# Designing a minibinder against a DUF4065 domain-containing protein

The target is a DUF4065 domain-containing protein from Pseudomonadota, possibly a single domain of it.

Target sequence: MDYKSLAVANYFLEKAKSNNDTLTPMQLIKLAYIAHGWMLGKHGSALLLEPVEAWQYGPVIPSIYQAVKNFRSSPVEYIQGYSQYAPIQFNPNELDVMNKVYKKYGKYDGIVLSNATHQPSSPWSQVPVNYPALPISNDLIEHYYRNNVVNTPHSAL

Starting binder sequence: MRSEFFFKFLKLYNRSYKKAKNDEERKKIKKIYSELLWDLMSGPGEDEDSYIKEYKKRVKKARQ

Folding the sequences together gives this model.
Amino acid sequence: MDYKSLAVANYFLEKAKSNNDTLTPMQLIKLAYIAHGWMLGKHGSALLLEPVEAWQYGPVIPSIYQAVKNFRSSPVEYIQGYSQYAPIQFNPNELDVMNKVYKKYGKYDGIVLSNATHQPSSPWSQVPVNYPALPISNDLIEHYYRNNVVNTPHSAL
Amino acid sequence: MRSEFFFKFLKLYNRSYKKAKNDEERKKIKKIYSELLWDLMSGPGEDEDSYIKEYKKRVKKARQ
Repeated sequence: MDYKSLAVANYFLEKAKSNNDTLTPMQLIKLAYIAHGWMLGKHGSALLLEPVEAWQYGPVIPSIYQAVKNFRSSPVEYIQGYSQYAPIQFNPNELDVMNKVYKKYGKYDGIVLSNATHQPSSPWSQVPVNYPALPISNDLIEHYYRNNVVNTPHSAL
Repeated sequence: MRSEFFFKFLKLYNRSYKKAKNDEERKKIKKIYSELLWDLMSGPGEDEDSYIKEYKKRVKKARQ
């Protein structure tokens, strides 16, 4: 269980709540993945400390998946019980990226966000399906986001 | 090939969504698709055709 991944998920849940909105498990996983890609592409540093995995139908962050899997398509409740073990603080770059990612991508449903991660040139599309799932390297994610997302004003998702 | 089924299922969803008669039906169709897409990611590995059959069944019921 990676508590930084859970803190990222809770940050997005808090942003949604402050906007009188909710997020599904699919939205949370994809928003966290996108934020990780923006951190790598913009700042060269990882947001998530666990590997992003290439599952059959998209990139997945295992700790977030395990915490929210039983919600399915329903709104996710705030994830409890981790802060007392390892207080998670986000630095200014991480806060800026997560805020911008929520503002830009939080309006899209999980179907739209999932489609974006399946594009033929995406990092996920370049990793073979395997059992157990293979990681999507941070270098691959960084290369994609730097060249196709962060530095392109009208970029794809 | 890896994305082939994903886009096949997405096309089916998009056609159903465009043909919906009102916003209530569109919400039902989106919910059905979202649940099945999630189950594909987390499920025990049923064949892909069974997901399309289940989707069509639930959409038909939602339209009554």

All structures and binding outcomes here are computed predictions, and none has been measured in an experiment.

## Candidate 1

The binder changes from S to W at position 42, where serine in helix 2 rests against target Y65. The substitution is predicted to be damaging, and the starting design remains the running best. The candidate cannot be placed reliably on the target, so its contacts are unknown. Tryptophan may simply be too large here.

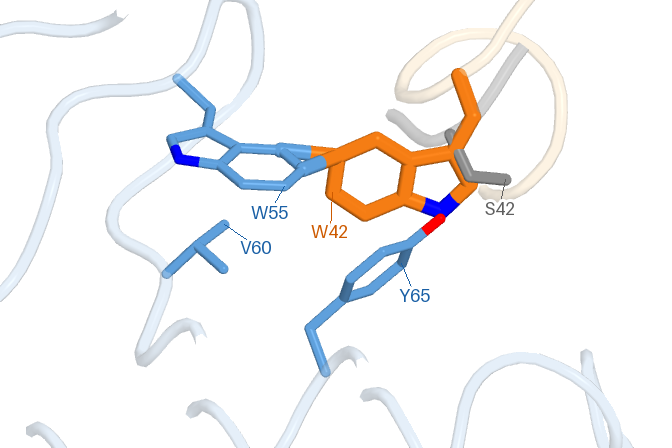
S to W at position 42 near target W55, V60 and Y65, with the old side chain gray, the new one orange and target residues blue. Only one of the repeated predictions is pictured each time, with dashes for its possible hydrogen bonds; only those that persist from model to model count as bonds in the text.

## Candidate 2

Y to E at position 33 replaces a helix 2 tyrosine lying against target I111. It is predicted to be tolerated, with no real change, and is not kept. The glutamate still touches I111 and hydrogen-bonds to its backbone, while several helix 1 contacts shift. Repulsion from nearby target D109 may cancel the value of the new bond.

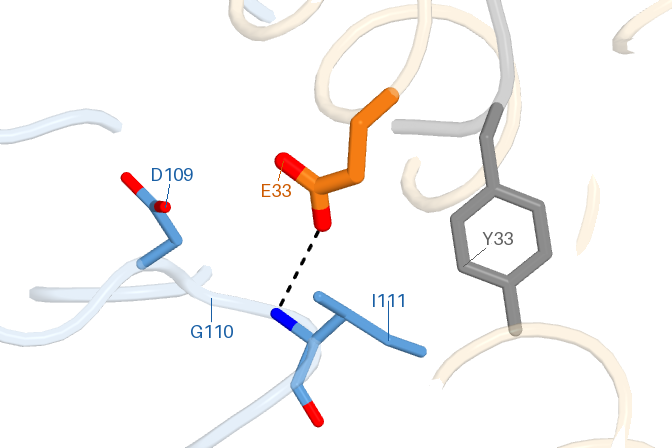
Y to E at position 33, with target D109, G110 and I111.

## Candidate 3

R to V at position 2 alters a loop residue that touches target W124, P128 and V129 and hydrogen-bonds to the V127 backbone. The result is a predicted loss. Valine contacts target P120 instead, probably because its short, nonpolar side chain can supply neither arginine's reach nor its hydrogen bond.

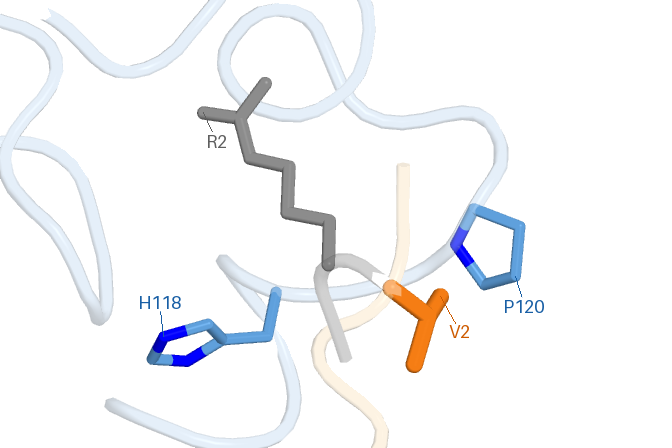
R to V at position 2 near target H118 and P120, with the old binder laid onto the new pose.

## Candidate 4

L to G at position 10 comes with K to N at position 30. The helix 1 leucine touches target N115, and the helix 2 lysine forms a salt bridge with target D109. Together they are computed to be unfavorable. No trustworthy arrangement of the complex emerges. Glycine may loosen the helix and asparagine lacks the positive charge, but their effects cannot be separated.

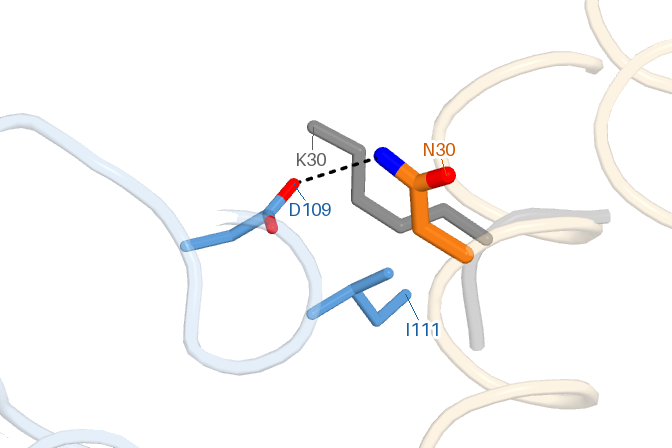
K to N at position 30, with target D109 and I111.

## Candidate 5

R to K at position 2 is paired with S to G at position 3. The arginine meets target W124, V127, P128 and V129, while the neighboring loop serine only grazes target H118 and W124. The pair is predicted to be advantageous and enters the running best.

Lysine hydrogen-bonds to the backbones of both W124 and V127 and lies against target W124, S125 and V129. Glycine hardly reaches the target, and binder F5 loses its contact with target Y57. The added bond or a more pliable loop could explain the gain.

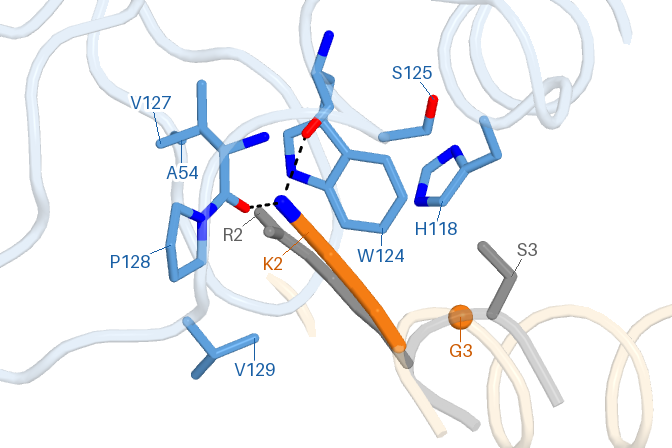
R to K at position 2 and S to G at position 3, with target H118, W124, S125, V127 and V129.

## Candidate 6

K to R at position 2 changes the lysine bonded to target W124 and V127, and F to D at position 7 removes a helix 1 ring resting on target H118. This combination is computed to be unfavorable. Arginine keeps only the V127 bond, aspartate finds no lasting partner, and binder F6 leaves target S114. Either substitution could be responsible.

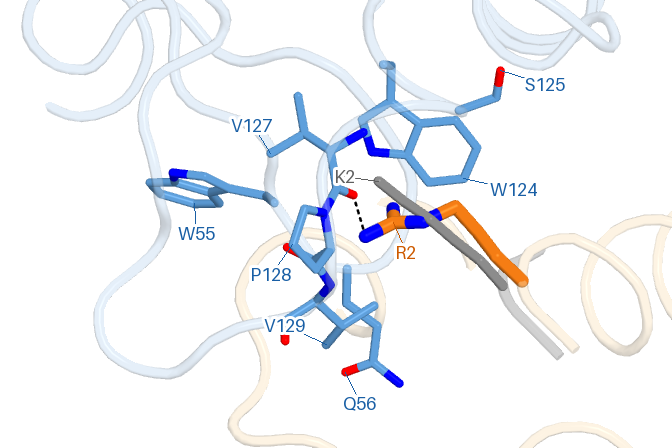
K to R at position 2, with target W124, S125, V127 and V129.

## Candidate 7

L to V at position 40 shortens a helix 2 side chain that touches target Y57. A predicted loss follows. Valine still touches Y57, and binder F5 now does too, so the contacts do not explain the result. Valine's weaker preference for helices is one possible cause.

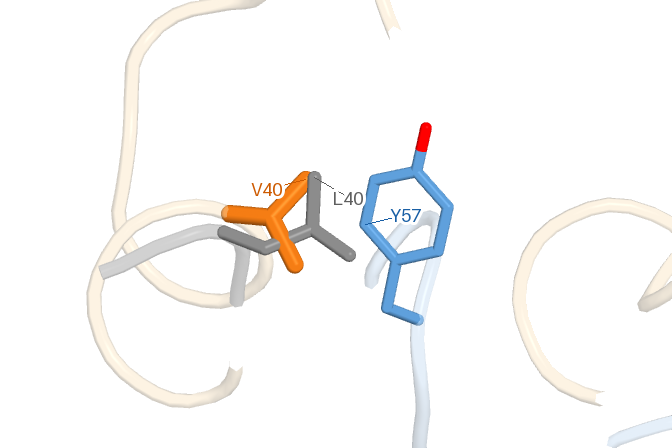
L to V at position 40, beside target Y57.

## Candidate 8

K to E at position 30 reverses the charge of the helix 2 residue salt-bridged to target D109. The predicted loss is large. Glutamate sits close to the aspartate, so an attraction has probably become a repulsion.

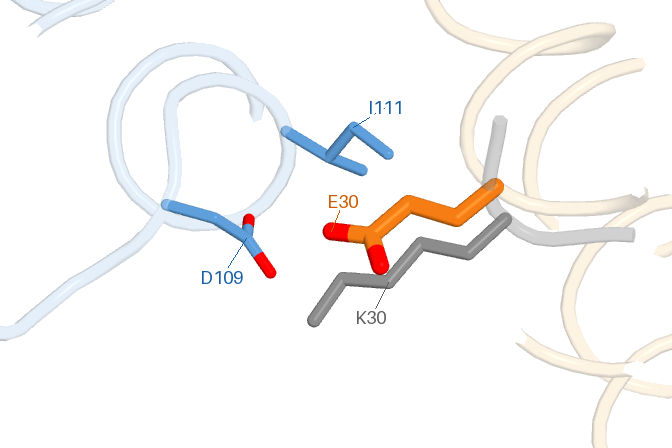
K to E at position 30, with target D109 and I111.

## Candidate 9

K to Y at position 2 puts a ring in place of the loop lysine bonded to target W124 and V127. It is predicted to be severely damaging. Tyrosine touches only W124 and makes neither bond, and binder F7 comes away from target H118. Taken with the valine result, this suggests that the site prefers a long, flexible, positive side chain that can reach backbone carbonyls.

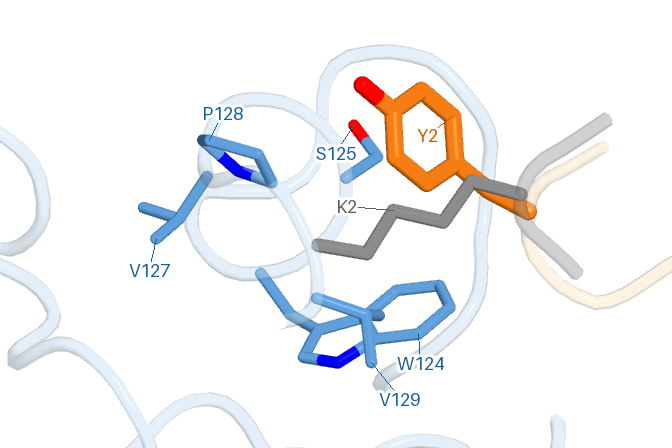
K to Y at position 2, with target W124, S125, V127 and V129.

## Candidate 10

K to R at position 2 now accompanies F to M at position 6. The lysine bonds to target W124 and V127, and the helix 1 phenylalanine covers target S114, N115 and H118. The pair is computed to be about neutral, and the running best stands.

Arginine here bonds to the backbones of target W55, W124 and V127. Methionine keeps H118 but trades S114 and N115 for target Y57. Both substitutions may be harmless, or one may offset the other.

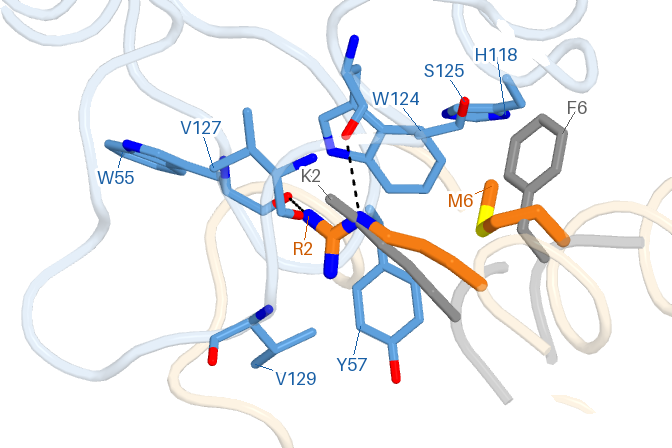
K to R at position 2 and F to M at position 6, with target W55, Y57, H118, W124 and V127.

## Candidate 11

F to L at position 6 is combined with S to M at position 42. The phenylalanine contacts target S114, N115 and H118, and the serine contacts target Y65. The outcome is a predicted loss. Leucine touches target Y57 and H118, and methionine stays on Y65. A similar shift at position 6 is tolerated in candidate 10, which casts suspicion on the bulk at 42 without isolating it.

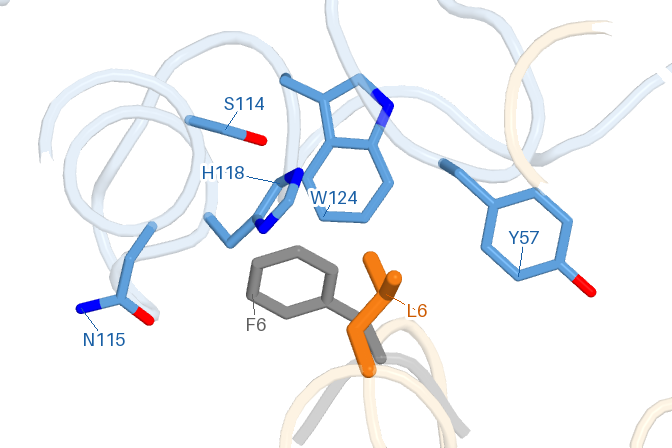
F to L at position 6, with target Y57, S114, N115 and H118.

## Candidate 12

M to L at position 41 changes a helix 2 residue that, in the running best, touches only target M26. The substitution is computed to be favorable and is carried forward. Leucine retains M26 and adds target Y57, G58 and V60. Its branched, less flexible side chain probably fits this largely nonpolar patch more snugly.

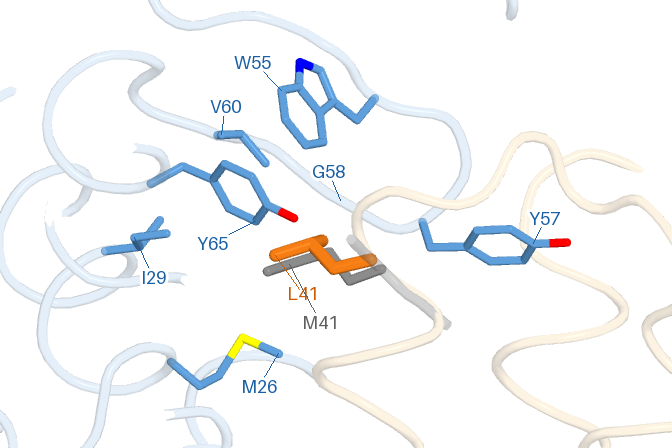
M to L at position 41, with target M26, Y57, G58 and V60.

## Candidate 13

S to R at position 42 replaces the helix 2 serine, which now lies against target W55 and Y65. This is predicted to be damaging. Arginine keeps both partners and binder L37 gains target I111, but binder L41 and E48 lose packing against target G58 and Y57, respectively. As with tryptophan and methionine, the extra size may disturb the surrounding fit.

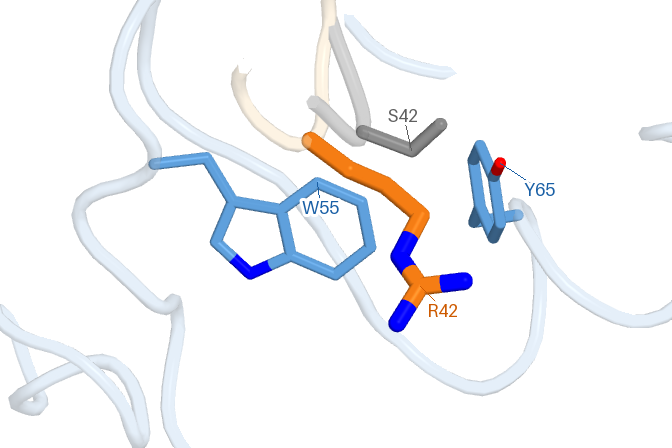
S to R at position 42, with target W55 and Y65.

## Candidate 14

Y to M at position 33 exchanges the helix 2 ring on target I111 for a flexible, nonpolar chain. It brings a predicted gain and joins the running best. Methionine keeps I111, binder L37 moves from target M26 to I111, and binder W38 loses its hydrogen bond to the target K69 backbone. Methionine may allow closer nonpolar packing around I111 than either tyrosine or glutamate does.

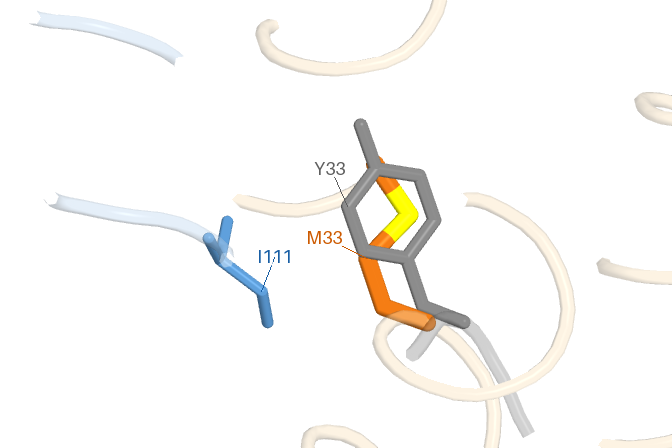
Y to M at position 33, beside target I111.

## Candidate 15

S to I at position 42 comes with E to N at position 48. The serine touches target Y65, while the helix 3 glutamate both leans on target Y57 and hydrogen-bonds to it. The pair is computed to be strongly unfavorable. Isoleucine remains on Y65, and asparagine keeps the bond but not the packing. Crowding at 42 would match the earlier candidates, though the shorter, uncharged residue at 48 may also contribute.

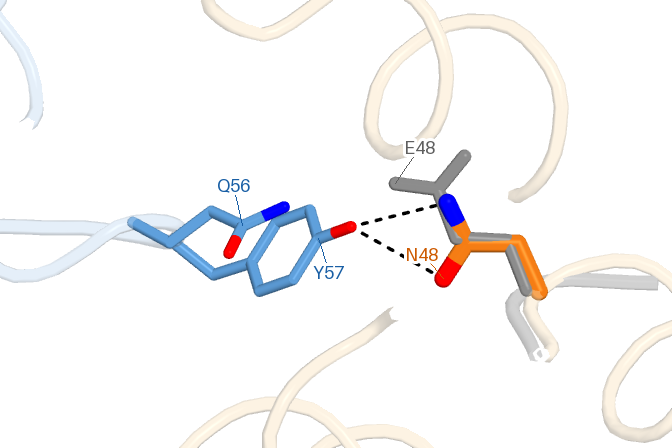
E to N at position 48, with target Q56 and Y57.

## Candidate 16

F to L at position 5 alters a helix 1 residue that only brushes target Y57. A large predicted loss results. Leucine settles against Y57, while binder E48 loses its packing there, binder L41 leaves target W55, and binder K2 and L37 adjust their contacts. These shifts do not clearly account for so large an effect. The phenylalanine may help position the binder's own helices.

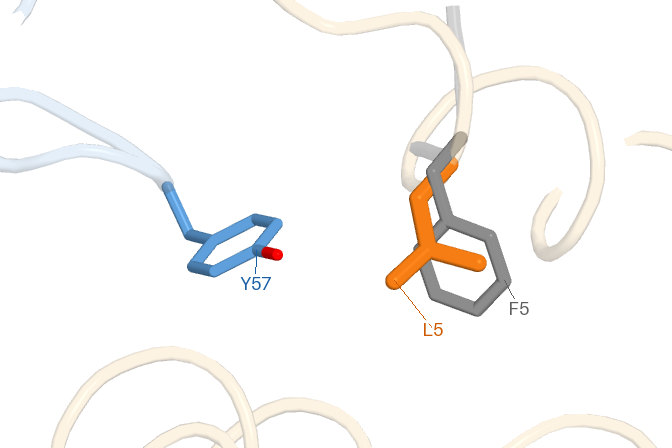
F to L at position 5, beside target Y57.

## The overall best design

Candidate 14 is the overall best, with a confidently modelled interface and a large predicted gain over the start. It carries R to K at position 2, S to G at position 3, Y to M at position 33 and M to L at position 41.

Final binder sequence: MKGEFFFKFLKLYNRSYKKAKNDEERKKIKKIMSELLWDLLSGPGEDEDSYIKEYKKRVKKARQ

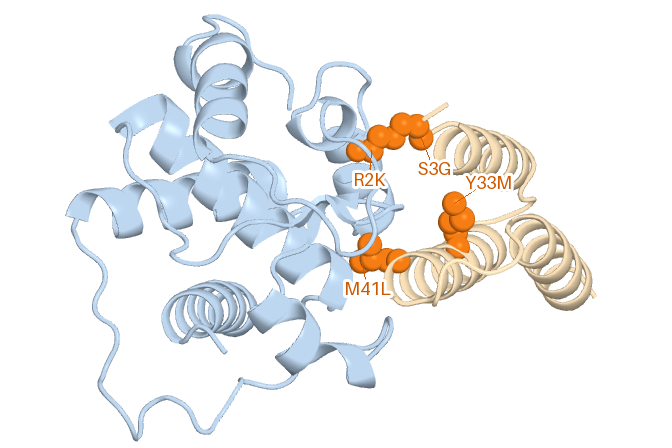
The final complex, with the target pale blue, the binder pale orange and side chains that differ from the start as orange spheres.

## What this target wants from a binder

The predictions favor a long, positive side chain at binder position 2 to bond with the target backbone at W124 and V127, with lysine beside G3 in the best design. They also favor a positive charge at position 30, opposite target D109. Along helix 2, they prefer methionine at 33 against target I111, leucine at 40 against target Y57, and leucine at 41 against target M26, W55, Y57 and V60.

Binder F6, F7 and L10 cover the target helix bearing N115 and H118. Binder W38 nestles among target P25, M26, I29, Y65, K69 and R72, and binder D39 forms a salt bridge with R72, although neither is tested by substitution.

The predictions argue against valine or tyrosine at binder position 2, a negative charge at 30, valine at 40 and bulky replacements for the serine at 42. They also favor keeping phenylalanine at position 5, even though it scarcely meets the target.